Interviewer: The target is an acyltransferase from Campylobacter hyointestinalis.

Its sequence, possibly a single domain: MKWGGVTIGDNFFMGTNSALCGNRGSITIGNNVMIASNCVLRPDNHSIDDTTRPMNTCGCSVGSIIIEDDVWIASNCVILKDVVLKKGSVVAAGAVVNKTFDEYSVIGGVPAKLIKKRK

The starting minibinder: GRPLTFAELKKLSPADRKKRAIAYLRAAYPDDKRFEGDIKIEKDDITKTQYAAVLRLKDGTPRLLIVYSNDRVSLVRLQ

Predicted complex (target, then binder):
């Protein structure tokens, strides 16, 4: 399925109250992805560099989020701009992911860090 | 209202799927006035494993409804 900046593969699960924020930037989701409840995928940021104006007048940096096949994102996670969750990744509940890790990584925390490798 | 199941949706015509999905949503959110009136399904699709519908609420807010083969139902926020 494709709608706006959002593309979703087959056998996809996403829990209630989770948000796909593809109105600026893109979100691509592969096959066999599970995203639990209360997650937010946001591929953009407001600029914070100009302290002389209100931030809501400063525009956004826009990027992408890519969720590869066989990824599990547990509840209450935030996935930020330009993150790739590579094949087989697990994101522990409550994590804020601001960078990319290798395939088959278990990651968690705020900001997310590698917990272990599944392989 | 009665539970919305994947088996039921598989049996329905495309038009009846939309009608059933809208009826479910109105019954599931009785206190949210945005589900009153004409909810419009902009796009839907059904595969072997799930039904998905992109819809707009009365106020224009977009949502993604997903009904899974195990009969779980999710209402996902879109932007």
């Amino acid at each position: 399925m494709k709608w706006g900046g959002v593309t979703i593969g087959d056998n996809f699960f996403m829990g209630t109250n989770s948000a796909l924020c593809g109105n600026r930037g893109s979100i691509t989701i592969g096959n066999n992805v599970m995203i639990a409840s209360n997650c937010v995928l946001r591929p953009d940021n407001h600029s914070i560099d100009d302290t002389t104006r209100p931030m809501n007048t400063c525009g956004c940096s826009v990027g992408s989020i890519i969720i590869e096949d066989d990824v599990w994102i547990a509840s209450n996670c935030v996935i930020l701009k330009d993150v790739v969750l590579k094949k087989g990744s697990v994101v522990a509940a409550g994590a804020v992911v601001n960078k990319t890790f290798d395939e088959y990584s278990v990651i968690g925390g705020v900001p997310a860090k590698l917990i272990k490798k599944r392989k | 209202g009665r539970p919305l199941t994947f088996a039921e949706l598989k049996k329905l015509s495309p038009a009846d799927r939309k009608k059933r999905a809208i009826a479910y949503l109105r019954a599931a959110y009785p206190d949210d006035k945005r589900f009153e009136g004409d909810i419009k399904i902009e796009k839907d699709d059904i595969t072997k494993t799930q039904y998905a519908a992109v819809l707009r609420l009365k106020d224009g807010t977009p949502r993604l409804l997903i009904v899974y083969s195990n009969d779980r139902v999710s209402l996902v926020r879109l932007q």

Designer: All structures and binding outcomes here come from computation, and none is measured.

Interviewer: What does L64M/Q79V do to the binder?

Designer: Predicted affinity is about level, so the starting design stays. In strand 3, M64 settles against target I8. In strand 4, V79 keeps the backbone hydrogen bonds to target L20, G22 and N23, but loses glutamine's bond to target R42.

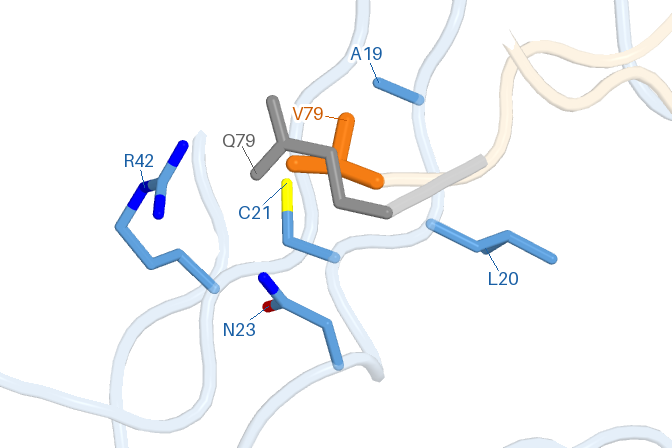
Q79V, with the old side chain gray, the new one orange, and target residues including L20, C21, N23 and R42 blue. Only one of the repeated predictions is pictured each time, with dashes for its possible hydrogen bonds; the text follows the consensus of the predictions, so the two can differ.

Interviewer: What about Q50N, in a loop?

Designer: Computed binding goes up sharply, and N50 is carried forward. Glutamine hydrogen-bonds to the target backbone at N11 and F12. Asparagine keeps only the F12 bond, while binder E42 gains packing against target W3. The shorter amide may seat the loop better, though the contacts hardly explain so large a gain.

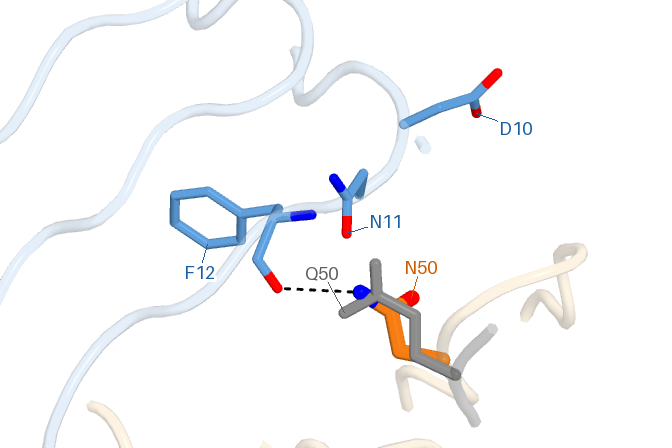
Q50N beside target D10, N11 and F12.

Interviewer: And L64F/L78N?

Designer: The design is far less likely to bind, by the model, and both leucines stay. L64 touches target M1, and L78 lies against target W3 and L20. The variant has no reliable predicted placement. A polar amide may suit that greasy patch poorly, but the bulkier F64 could also be responsible.

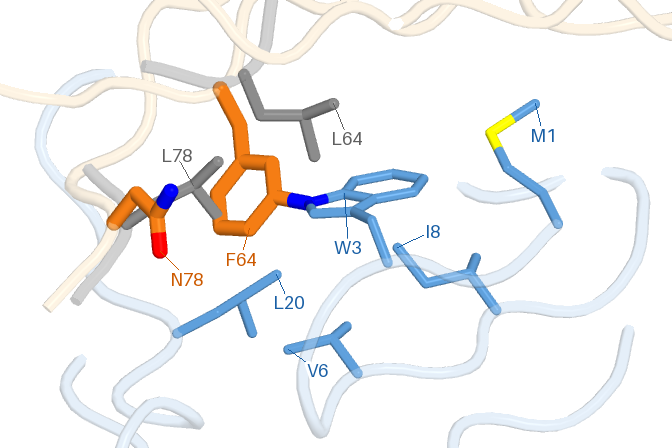
L64F/L78N with target M1, W3, V6, I8 and L20.

Interviewer: How does the loop substitution P62L fare?

Designer: Predicted affinity falls, so proline remains. Either residue touches target W3, but with leucine, binder E42 loses its hydrogen bond and packing to that tryptophan. Proline's rigidity may help organize the site.

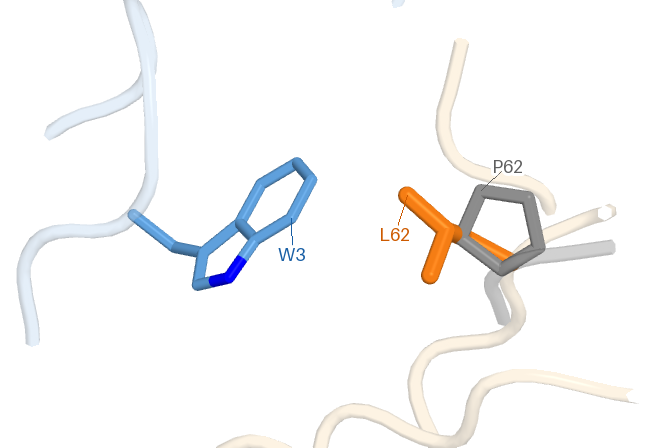
P62L next to target W3.

Interviewer: What happens with D45E/A52F?

Designer: Predicted affinity rises greatly, and both are kept. In strand 1, the longer E45 reaches target M1, which aspartate only grazes. In strand 2, alanine meets only target M1, whereas F52 also reaches I8 and F12. Nearby, binder R63 replaces P62 against target W3. Fuller coverage of this hydrophobic surface probably helps, but neither substitution can be credited alone.

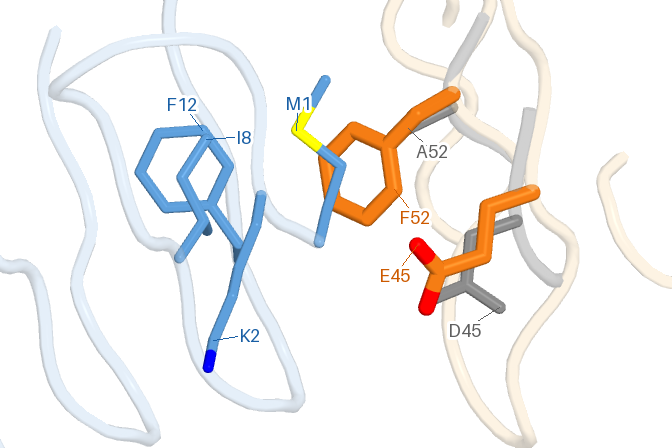
D45E/A52F among target M1, K2, I8 and F12.

Interviewer: And L57A/S69W?

Designer: This is expected to be a stronger binder and becomes the best design so far. In strand 3, serine bonds to the backbone of target F12 and touches F13. Tryptophan spreads over target N11, F12 and F13 and hydrogen-bonds to N11, plausibly suiting a patch both aromatic and polar. Loop position 57 has no lasting target contact either way, though it could contribute indirectly.

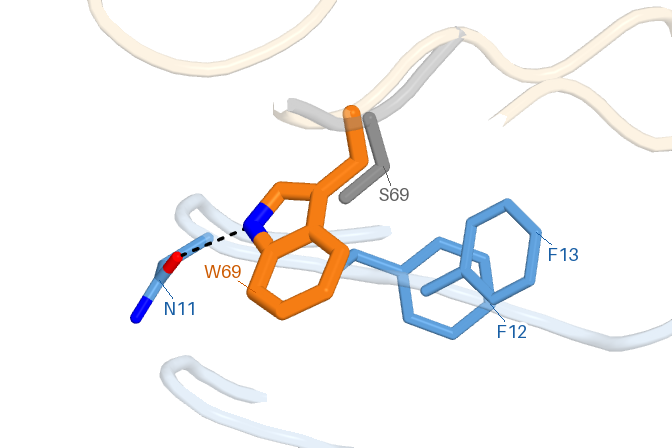
S69W with target N11, F12 and F13.

Interviewer: What comes of F52W/R63W?

Designer: Computed binding goes down steeply, and the pair is dropped. W52 retains target M1 and I8 but loses F12, while W63, in strand 3, gives up arginine's contact with target W3. The larger rings may fit poorly at either position.

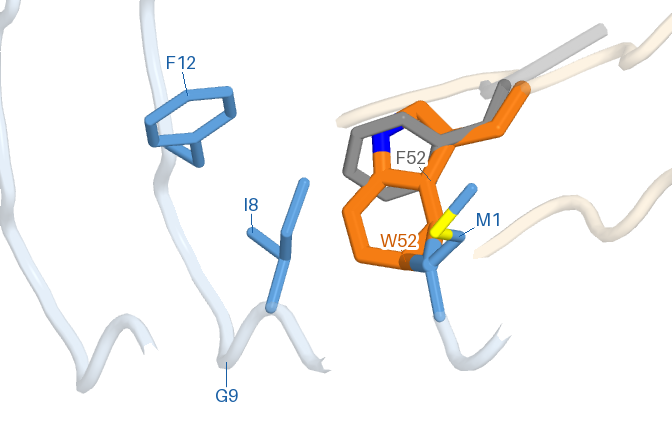
F52W near target M1, I8, G9 and F12.

Interviewer: How about K43Y/R63F?

Designer: Predicted affinity falls, so neither is adopted. In strand 1, Y43 preserves lysine's bond to the backbone of target K2 and its contact with W3, and adds M1. F63, however, loses hold of target W3, which may outweigh anything tyrosine offers.

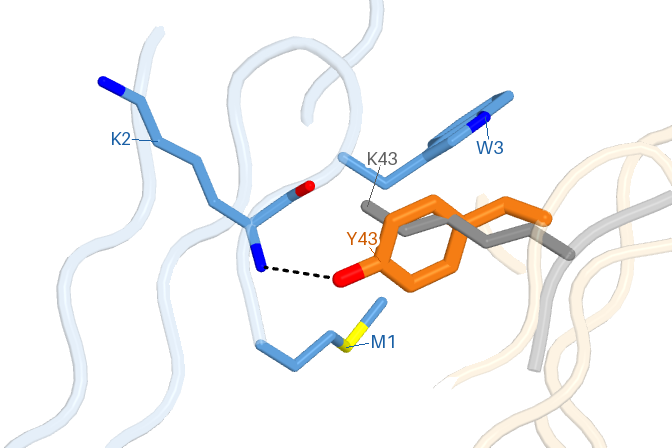
K43Y beside target M1, K2 and W3.

Interviewer: And R63L/S74V?

Designer: The model makes this much less likely to bind, and it is set aside. L63 loses target W3. In strand 4, S74 touches target F13 and G15 and hydrogen-bonds to the backbone of M14. Valine, lacking a hydroxyl, loses that bond and rests against target G15 and T16. Both losses may matter.

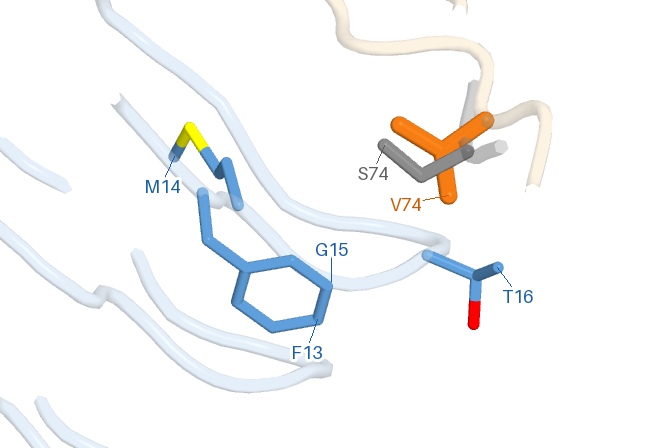
S74V with target F13, M14, G15 and T16.

Interviewer: What does S74L do alone?

Designer: Computed binding goes down heavily, so serine stays. Leucine contacts target F13 and M14, but the hydrogen bond is again missing. Together with the valine result, this suggests that a small polar group belongs against this stretch of target backbone.

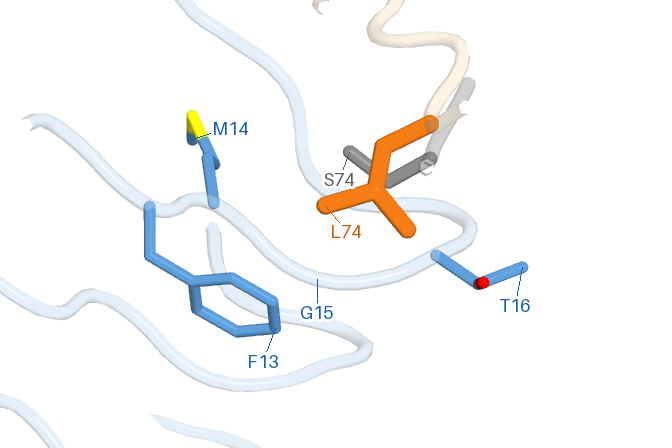
S74L against target F13, M14, G15 and T16.

Interviewer: What about R63V/W69F?

Designer: A weaker binder is expected, and the pair is discarded. Neither new residue keeps a persistent contact: V63 leaves target W3, and F69 leaves target N11, F12 and F13. Phenylalanine lacks tryptophan's reach and ring NH, so aromatic character alone may be insufficient, though its effect is not isolated.

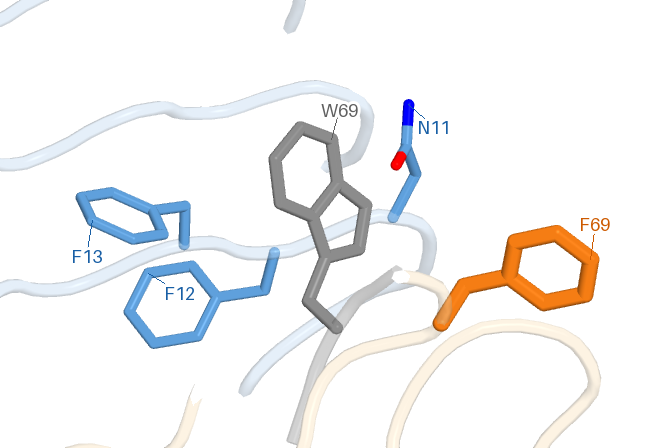
W69F near target N11, F12 and F13.

Interviewer: And V54I/V73S?

Designer: Predicted affinity falls, and both valines remain. Position 54, in strand 2, still meets target W3, and position 73, in strand 4, still only brushes target F13. These contacts leave the result unexplained, although serine generally favors strands less than valine does.

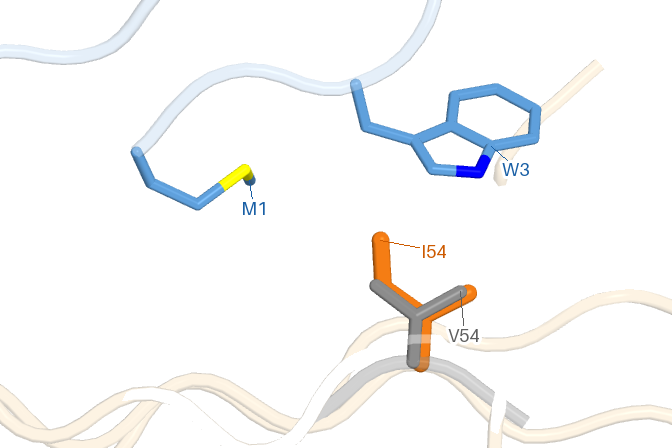
V54I beside target M1 and W3.

Interviewer: How does L75M fare?

Designer: Computed binding is essentially unchanged, so leucine stays. Both residues hydrogen-bond to target T16 and N17 through the backbone of strand 4, which probably explains why the side chain can change.

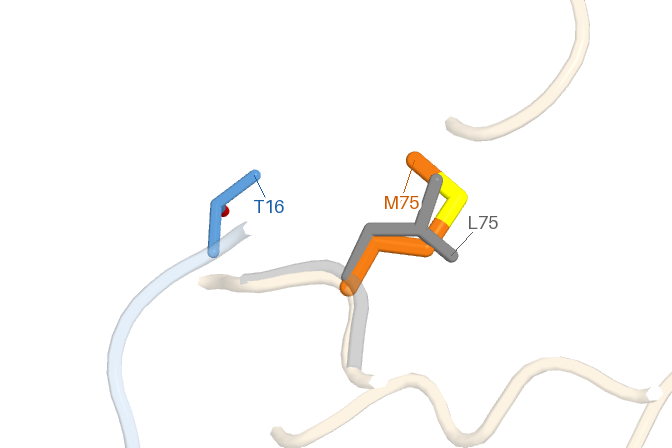
L75M next to target T16.

Interviewer: What happens with F52L?

Designer: Predicted affinity holds about steady, and F52 is retained. Leucine keeps target M1 but loses I8 and F12, while binder E45 and V54 gain contacts with M1. Either these compensate, or the ring's extra reach matters less than it appears to.

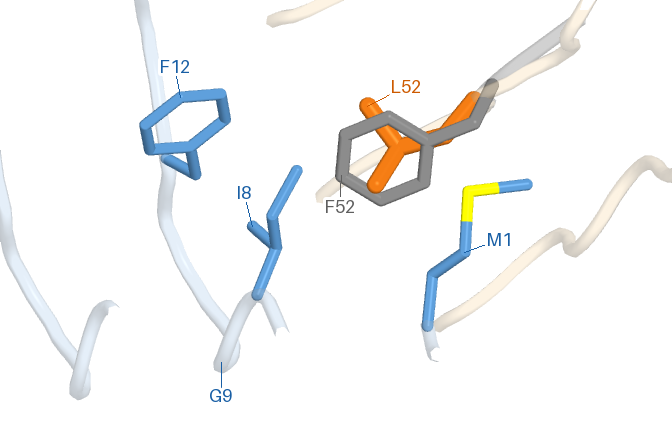
F52L with target M1, I8, G9 and F12.

Interviewer: And R63F by itself?

Designer: The design is less likely to bind, by the model, so arginine stays. Phenylalanine loses target W3, as does binder K43, even though binder E42 and P62 gain contacts there. Arginine's long, flexible chain may lie along the indole as a rigid ring cannot. This substitution could also account for the K43Y/R63F result.

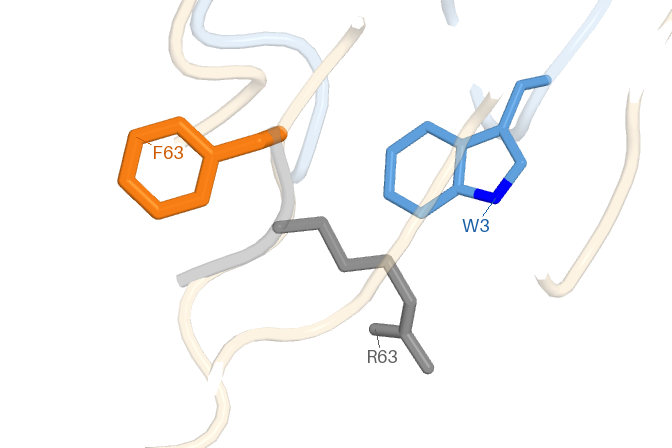
R63F near target W3.

Interviewer: What comes of E42D/T49R?

Designer: Computed binding barely moves, and neither is kept. In strand 1, D42 still touches target W3. In the loop, R49 trades threonine's bond to the backbone of target N11 for one from its own backbone to target D10, and lies against both. The added contact brings no clear predicted benefit.

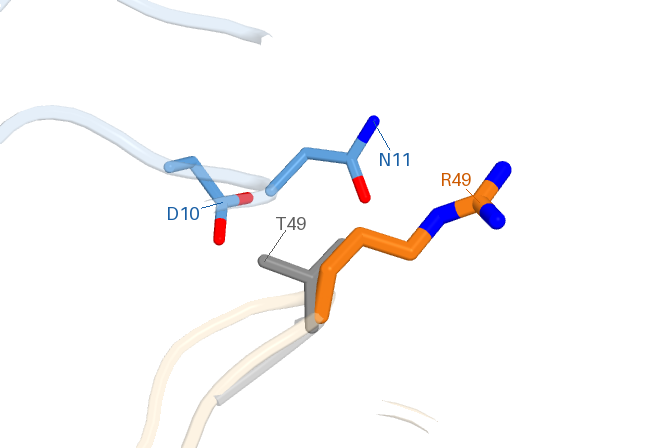
T49R beside target D10 and N11.

Interviewer: How about Q79S?

Designer: The model finds it about as likely to bind, so glutamine remains. Serine loses contact with target C21 but preserves the backbone bonds to L20, G22 and N23. As with valine, the main chain seems to do the work.

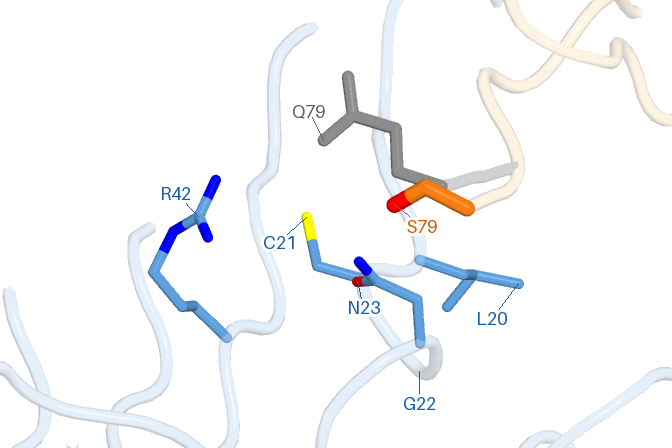
Q79S with target L20, C21, G22, N23 and R42.

Interviewer: And F52E/R63K?

Designer: Predicted affinity is roughly the same, leaving the best design so far in place. E52 keeps only target M1, while K63 maintains contact with target W3. Lysine appears able to stand in for arginine, and new hydrogen bonds from binder E42, E45 and Q79 may offset the lost ring.

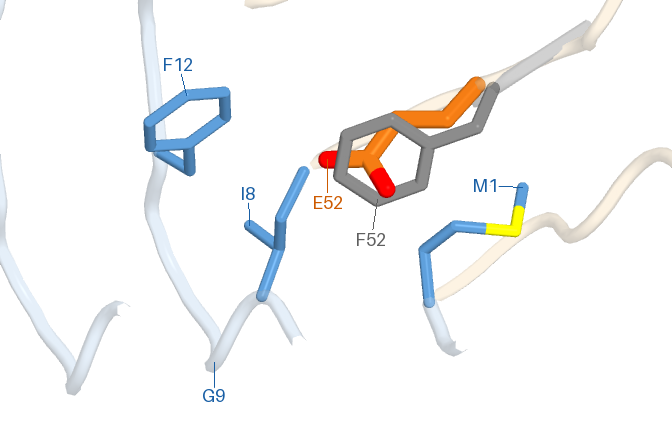
F52E among target M1, I8, G9 and F12.

Interviewer: Which design is best overall?

Designer: The one carrying D45E/Q50N/A52F/L57A/S69W. It is expected to be a far stronger binder than the start, and its interface is confidently predicted.

Its sequence: GRPLTFAELKKLSPADRKKRAIAYLRAAYPDDKRFEGDIKIEKDEITKTNYFAVLRAKDGTPRLLIVYWNDRVSLVRLQ

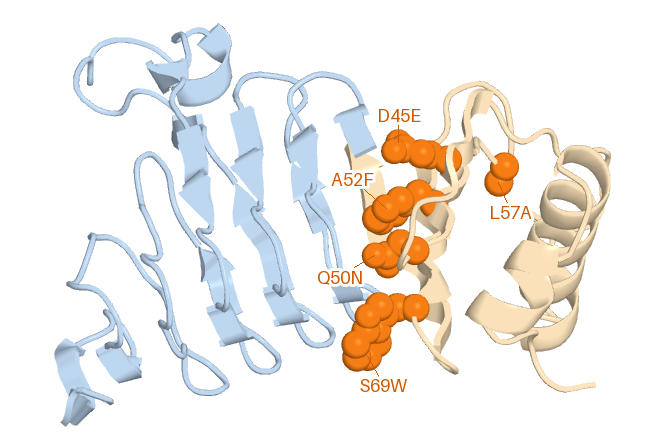
The final complex, with the target pale blue, the binder pale orange, and side chains that differ from the start as orange spheres.

Interviewer: What does this target want from a binder?

Designer: The predictions favor a strand that pairs through its backbone, at binder positions 75, 77 and 79, with the target stretch from T16 to N23. They favor small polar side chains facing the target backbone, namely binder N50 and S74. Around target W3, they favor a long, flexible, basic residue at 63, proline at 62 and probably leucine at 78.

Binder W69 over target N11 to F13, and binder E45 and F52 around target M1, belong to favored pairs, so their individual credit is uncertain. Position 52 tolerates leucine, or glutamate alongside K63, and positions 75 and 79 accept the replacements tried.

The predictions argue against hydrophobic replacements for S74, aromatic or branched residues at 63, and leucine at 62. Caution about F64, N78, W52, F69, I54 and S73 in the binder rests only on paired substitutions.